Scientist: The target is the DipZ thioredoxin-like C-terminal domain-containing protein from Corynebacterium: MRRFSLEGRWRLAEQSITPVDKPGVVHLNYTAARVQLVASGRGTVTVTHPDGKREVHHVSSDGTLDLVRASKSRSEVIDIEVSKGLTIYSLTFG

The starting nanobody, numbered sequentially along its chain, is: QVQLVESGGGLAQAGGSLRLSCAASGRTFSIRITAWFRQPPGKEREFVAAGLWNFGATYYADSVKGRFTISRDNAKNTVYLQMNSLKPEDTAVYYCAAAREGYIDDPEDYAYWGQGTQVTVSS

Predicted structure:
Amino acid sequence: MRRFSLEGRWRLAEQSITPVDKPGVVHLNYTAARVQLVASGRGTVTVTHPDGKREVHHVSSDGTLDLVRASKSRSEVIDIEVSKGLTIYSLTFG
Amino acid sequence: QVQLVESGGGLAQAGGSLRLSCAASGRTFSIRITAWFRQPPGKEREFVAAGLWNFGATYYADSVKGRFTISRDNAKNTVYLQMNSLKPEDTAVYYCAAAREGYIDDPEDYAYWGQGTQVTVSS
């Protein structure tokens, strides 16, 4: 089961959400071996893991970002910080 | 055309719980956001919580985080607001609202509104 919650101010469009004014945070509780984010625009996506490790992903074109790649499925809560104006369409899990 | 009907309001003691329901009917397939707003006595309507159902996400006002939970039962076309650890400042008329798109926390972006249900929390 996957649950999201949002922090910050977001605008919902037909198939996407975009943080406005400030970076937005997605609090994601997932069970999977891989987590991917589909995004468009320019900016950064920063993942914070439960152990405090941070990973910065630069987005300069539309596409898919690998946020988590593990050898086995696991359950985690991660924070995904999305820079202002960067549009996200989906999270996918494998 | 979408109709929204709230229920489940009433009187609670501080620290207590209430569960609000928002039943939707009509052309509900076009709804992408369902939100709860509230209007405290003498104040303007304020955002409480929203569900972004096609995206699978929820969003909460800071004042209710950890205490309130929004959820949906698709089979019943019903959205719920579970309100725990109620405080007197939660006293308000609670409104269900729905939209296809817009700013999640802006009441001006919501096209459909219920009639409201009163929640009163006494100390």

Colleague: All structures and binding changes here are computed predictions, not laboratory measurements.

Scientist: What does the binder mutant F55L+I104V do?

Colleague: F55 in CDR2 and I104 in CDR3 have no dependable contacts, since the starting design has no reliable pose. Computed binding goes down. The mutant cannot be placed reliably either, so contacts offer no explanation. The start remains the incumbent, our best design so far.

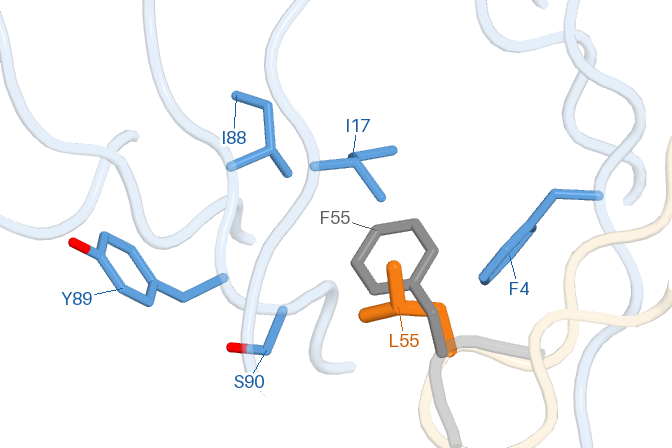
F55L near target F4, I17 and Y89, with the old side chain gray, the new one orange and target residues blue. The close-ups each come from a single predicted structure, whose polar contacts are dashed; a bond that most other predictions lack is treated as absent in the text.

Scientist: And Y59L+D105M?

Colleague: These also sit in CDR2 and CDR3, with no trustworthy contacts beforehand. Computed binding goes up sharply, making this the incumbent. A pose emerges, with L59 against target L6 and E7 and M105 grazing target G8 and R9. Leucine plausibly suits the greasy L6, but the credit belongs to the pair.

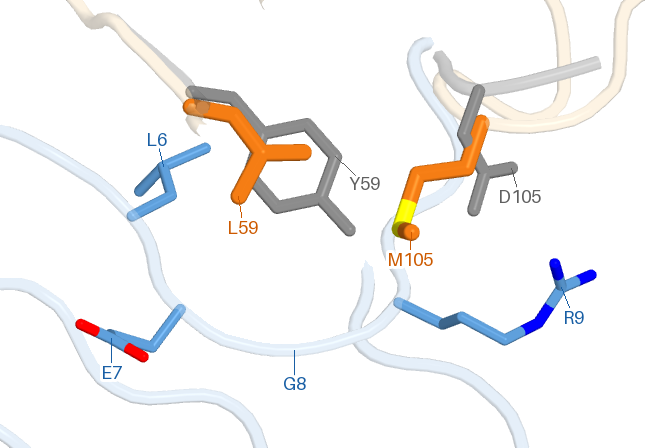
Y59L+D105M with target L6, E7, G8 and R9.

Scientist: What about L59Y+Y103G?

Colleague: L59 rests on target L6 and E7, and CDR3's Y103 on target R11 and V20. Computed binding goes down. Y59 instead hydrogen-bonds to the backbone of target G8 and R9, G103 makes only faint contact, and binder I104 leaves target L12. Lost packing probably outweighs the new polar contacts, which include a salt bridge from binder D109 to target R11.

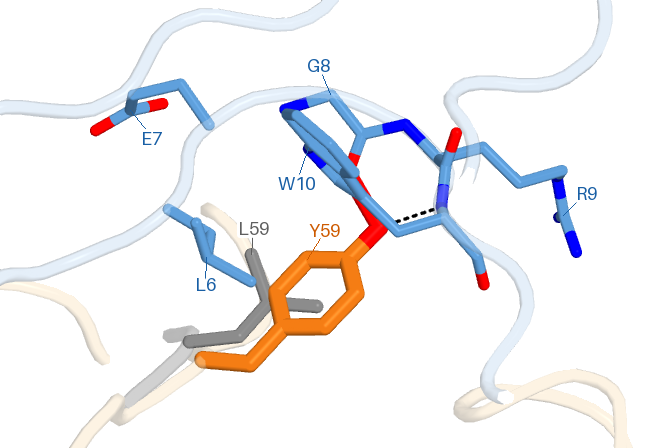
L59Y with target L6 through W10.

Scientist: Does G56A matter?

Colleague: G56, in CDR2, only brushes target F4. Computed binding holds steady, and the incumbent stays. Alanine brushes F4 just as lightly, so its methyl group seems to find little to grip.

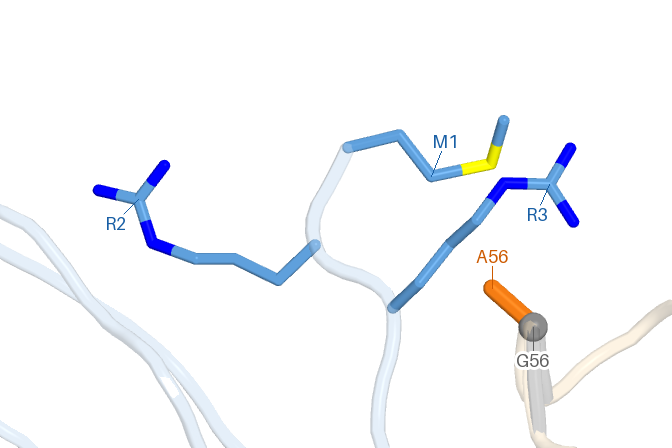
G56A with target M1, R2 and R3.

Scientist: How does F55K+G102D fare?

Colleague: F55 lies against target L12, Q15, S16 and I17, while G102 in CDR3 forms a backbone hydrogen bond with target L12. Computed binding goes down steeply, and no reliable pose remains. Lysine may bring a charge into a partly greasy patch, or aspartate may crowd the backbone pairing.

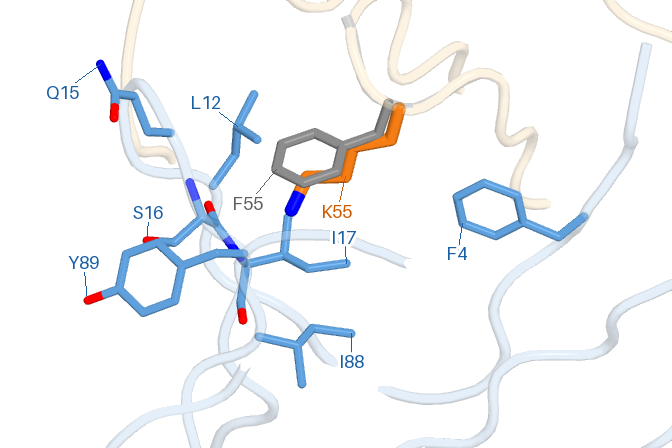
F55K laid onto the incumbent's pose, with target L12, Q15, S16 and I17.

Scientist: Take I33W+Y103M.

Colleague: CDR1's I33 touches target L12, and Y103 covers target R11 and V20. There is a large drop in computed binding. W33 still meets L12 and M103 adds target R9 and W10, but binder F55 trades L12 for target F4. Tryptophan may crowd the space around L12, though neither substitution is isolated.

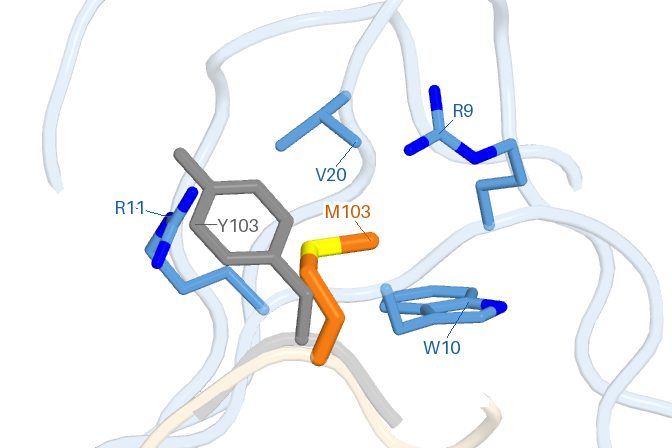
Y103M with target R9, W10, R11 and V20.

Scientist: And T58V alone?

Colleague: T58, in CDR2, pairs its backbone with target F4 and L6. Computed binding is essentially unchanged, so threonine stays. Valine keeps that pairing and touches target S5, while binder L52 gains target L12 and binder F55 loses L12 and S16. Backbone bonds presumably work with either of these similarly shaped side chains.

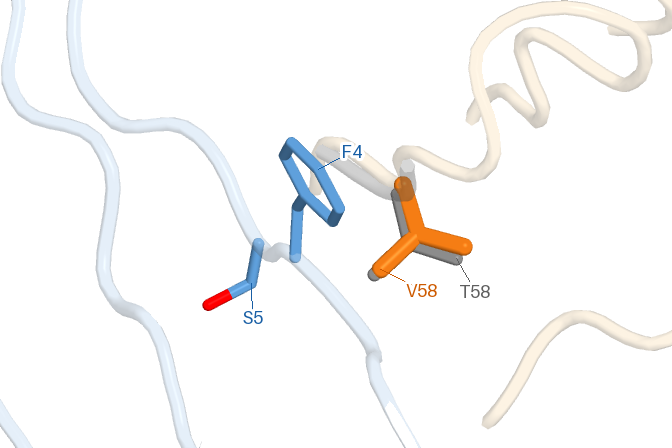
T58V with target F4 and S5.

Scientist: What happens with I104L?

Colleague: I104 hydrogen-bonds to target W10 through its backbone and nestles against W10 and L12. Computed binding goes down a long way, and the pose becomes uncertain. Isoleucine branches next to the backbone, which favors an extended strand, so leucine may support the pairing less well despite its equal size.

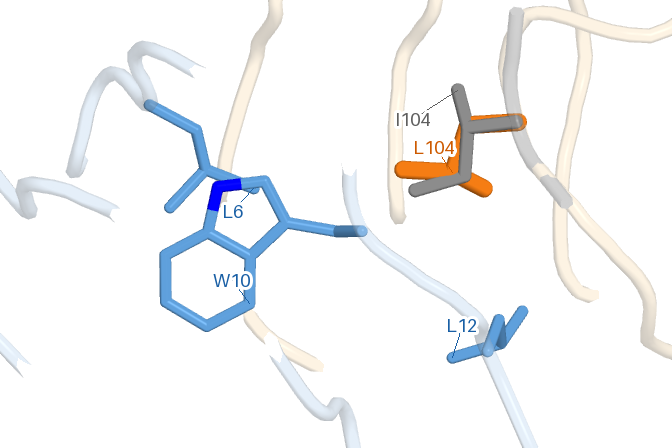
I104L with target L6, W10 and L12.

Scientist: Next is L52I+R100H.

Colleague: L52, in CDR2, skims target L6, L12 and I17, and CDR3's R100 forms a salt bridge with target E14. Computed binding goes up, and both substitutions enter the incumbent. I52 settles against L12, which H100 only grazes, and binder R32 now contacts L12 and E14. Closer packing around L12 may explain the pair's gain.

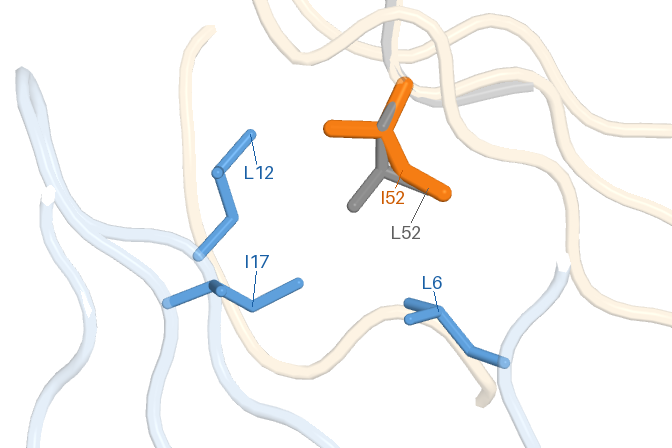
L52I with target L6, L12 and I17.

Scientist: What of T58V+I104F?

Colleague: T58 pairs with the backbone of target F4 and L6, and I104 with that of W10, its side chain meeting W10 and L12. Computed binding goes down heavily. V58 keeps its pairing, but F104 loses its hydrogen bond while spreading over target L6, W10, R11, L12 and I17. Binder R32 and F55 both lose L12. Since T58V was neutral earlier, the bulky ring is the likelier cause.

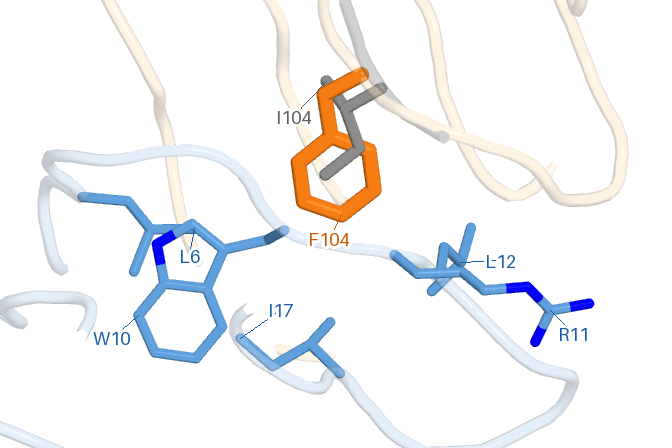
I104F with target L6, W10, R11, L12 and I17.

Scientist: And F55L by itself?

Colleague: F55 now spans target L12, Q15, S16, I17 and Y89. This time too, computed binding goes down. Leucine retains only I17, and binder R32 slips off L12. The patch apparently needs the ring's breadth as well as its greasiness.

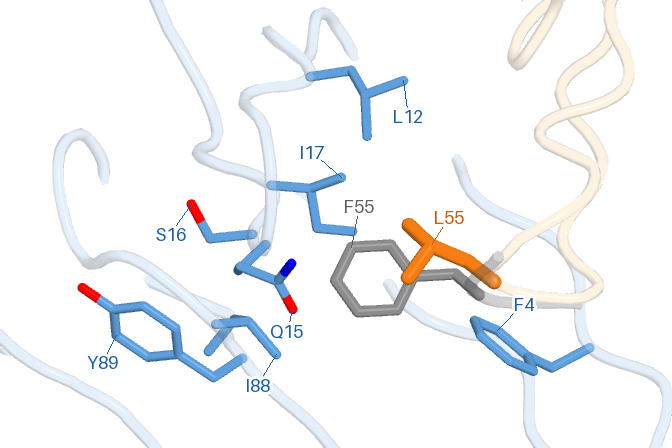
F55L with target L12, Q15, S16, I17 and Y89.

Scientist: Where does R32L+N54G land?

Colleague: CDR1's R32 touches target L12 and forms a salt bridge with target E14, while CDR2's N54 lightly brushes both. Computed binding goes down. L32 meets E14 without complementing its charge, and G54 has no lasting contact. Losing the salt bridge may contribute, as may the extra flexibility of glycine.

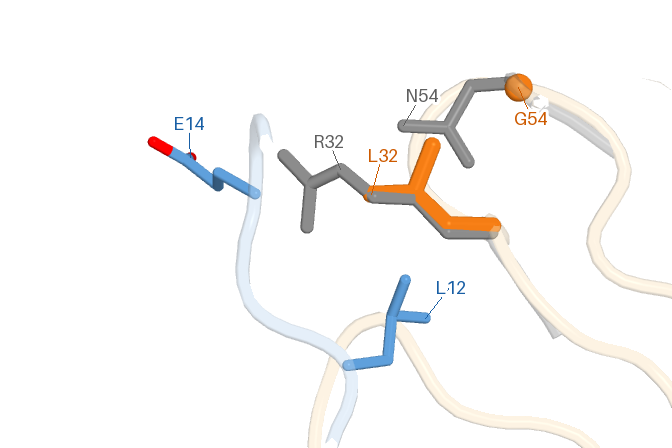
R32L+N54G with target L12 and E14.

Scientist: Consider A57H+Y103R.

Colleague: A57, in CDR2, sits against target F4 and L6, and Y103 against target R11 and V20. Computed binding goes down drastically, leaving no dependable pose. Histidine may be too large for alanine's spot, or the new arginine may repel R11.

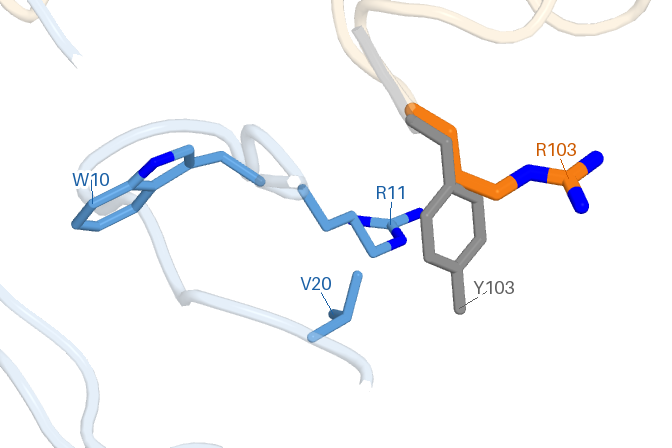
Y103R laid onto the incumbent's pose, with target W10, R11 and V20.

Scientist: How about I52S+F55V?

Colleague: Both old residues touch target L12, and F55 extends across to target I17 and Y89. The fall in computed binding is large, and the binder cannot be placed with confidence. Shrinking both side chains probably strips away much of the nonpolar cover around L12.

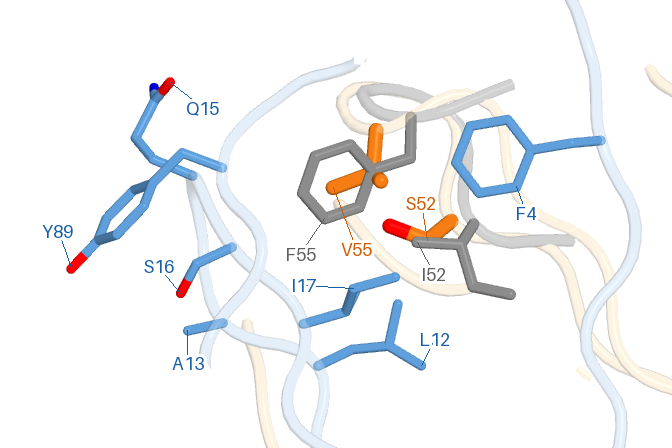
I52S+F55V with target L12, Q15, I17 and Y89.

Scientist: And I52G alone?

Colleague: I52's contact is target L12. Computed binding goes down sharply, again without a credible pose. This isolates position 52, whose side chain likely fills space beside L12 and may also steady CDR2.

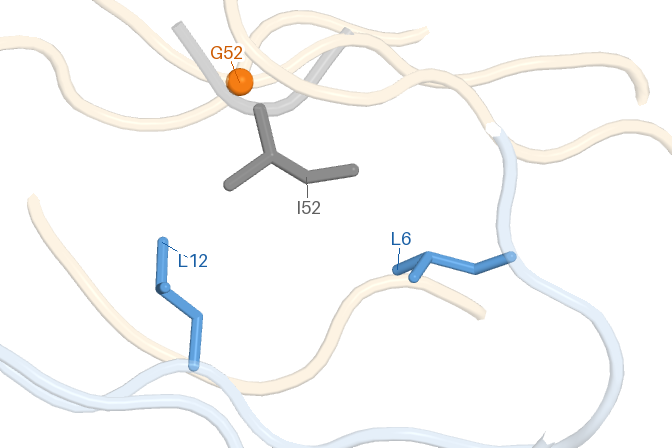
I52G laid onto the incumbent's pose, with target L6 and L12.

Scientist: What does R32T do?

Colleague: R32 lies along target L12 and pairs with the charge of target E14. With threonine, computed binding goes down. T32 hardly reaches L12 and makes no salt bridge, although binder N54 gains a hydrogen bond to E14's backbone. Together with the R32L mutant, this suggests that arginine's length and charge are useful here.

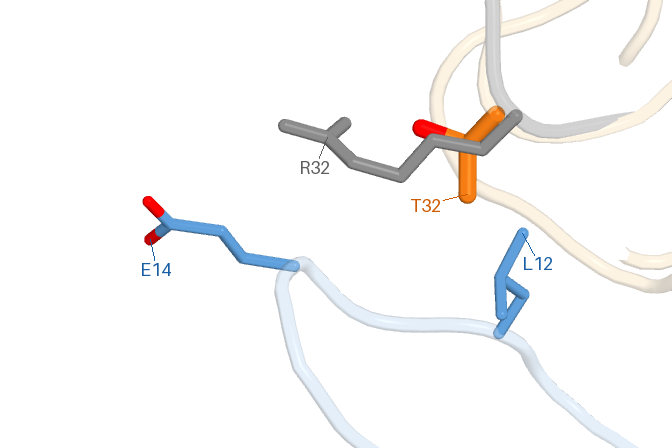
R32T with target L12 and E14.

Scientist: Now I52F+M105W.

Colleague: I52 rests on target L12, and M105 skims target G8 and R9. Computed binding goes down by a wide margin, and no pose can be trusted. Either ring could be too bulky, and the pair cannot tell us which.

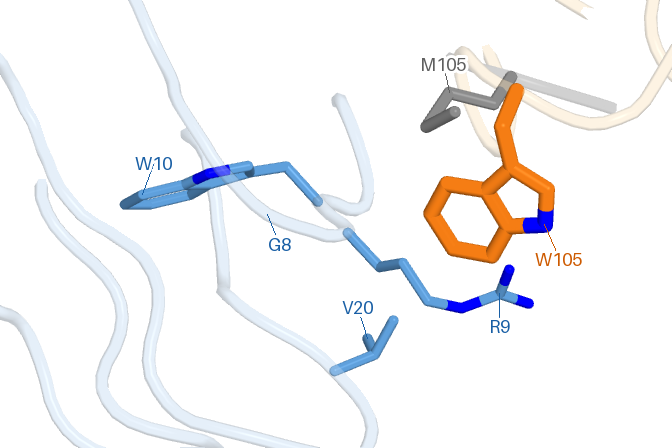
M105W with target G8, R9, W10 and V20.

Scientist: What about Y103I?

Colleague: Y103 leans on target R11 and V20. Computed binding goes up, so I103 joins the incumbent. It keeps only R11, binder N54 gains a hydrogen bond to target E14's backbone, and binder I104 loses its packing with target W10 and L12. These contacts don't readily explain the gain. Perhaps isoleucine's preference for strands steadies the backbone pairing on either side.

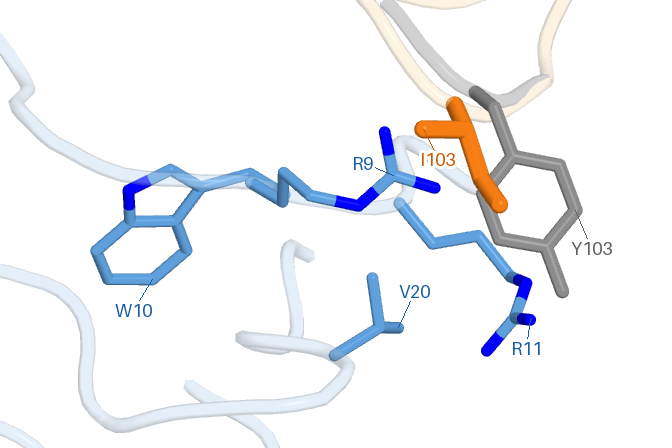
Y103I with target R9, W10, R11 and V20.

Scientist: And L59D+I103L?

Colleague: L59 contacts target L6 and E7, and I103 target R11. Computed binding goes down substantially. D59 keeps only L6, L103 touches R11 and V20, and binder K65 loses its salt bridge to E7. Aspartate probably sits poorly beside the acidic E7, though leucine at 103 may share the blame.

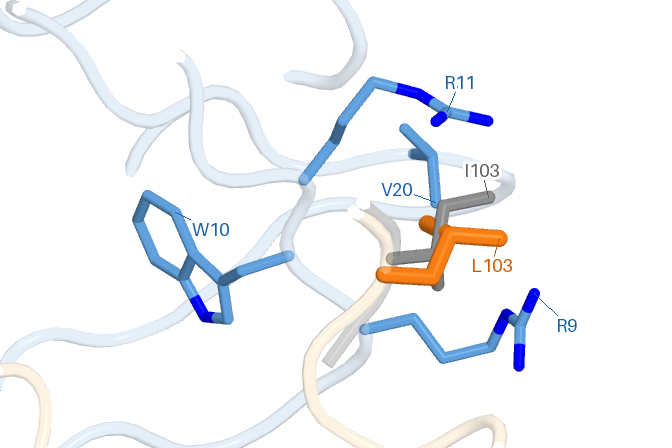
I103L with target R9, W10, R11 and V20.

Scientist: Which design is best overall?

Colleague: The incumbent carrying L52I+Y59L+R100H+Y103I+D105M. Its computed binding is far above the start's, and its predicted interface is moderately confident: QVQLVESGGGLAQAGGSLRLSCAASGRTFSIRITAWFRQPPGKEREFVAAGIWNFGATLYADSVKGRFTISRDNAKNTVYLQMNSLKPEDTAVYYCAAAHEGIIMDPEDYAYWGQGTQVTVSS

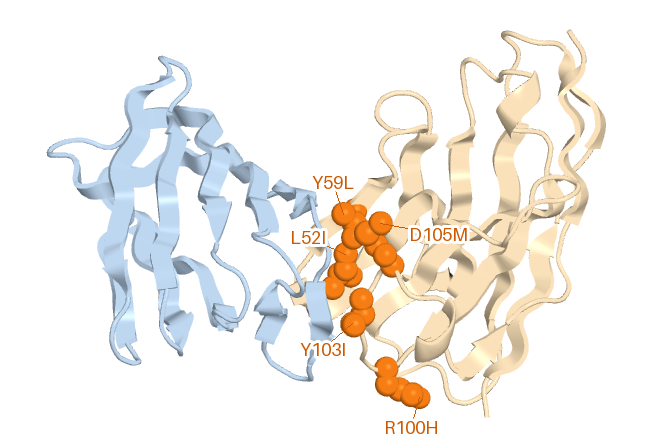
The final complex, with the target pale blue, the binder pale orange and side chains that differ from the start as orange spheres.

Scientist: So what does this target want from a binder?

Colleague: The predictions favor backbone pairing along its strands, from binder T58 to target L6, binder G102 to target L12 and binder I104 to target W10. They favor isoleucine at binder 103 and 104, and threonine or valine at 58.

They also favor well-fitted nonpolar side chains. Binder I33, I52 and F55 surround target L12, with the ring of F55 reaching target I17 and Y89, while binder A57 and L59 cover target L6. Around these, binder R32 and N54 meet target E14, and binder K65 and D106 form salt bridges with target E7 and R9.

The predictions argue against removing the side chain at binder 52, shrinking 55, shortening 32, or putting leucine or phenylalanine at 104. More tentatively, since these came in paired substitutions, avoid large rings at binder 33, 52, 57 and 105, and charges that match nearby target E7 or R11.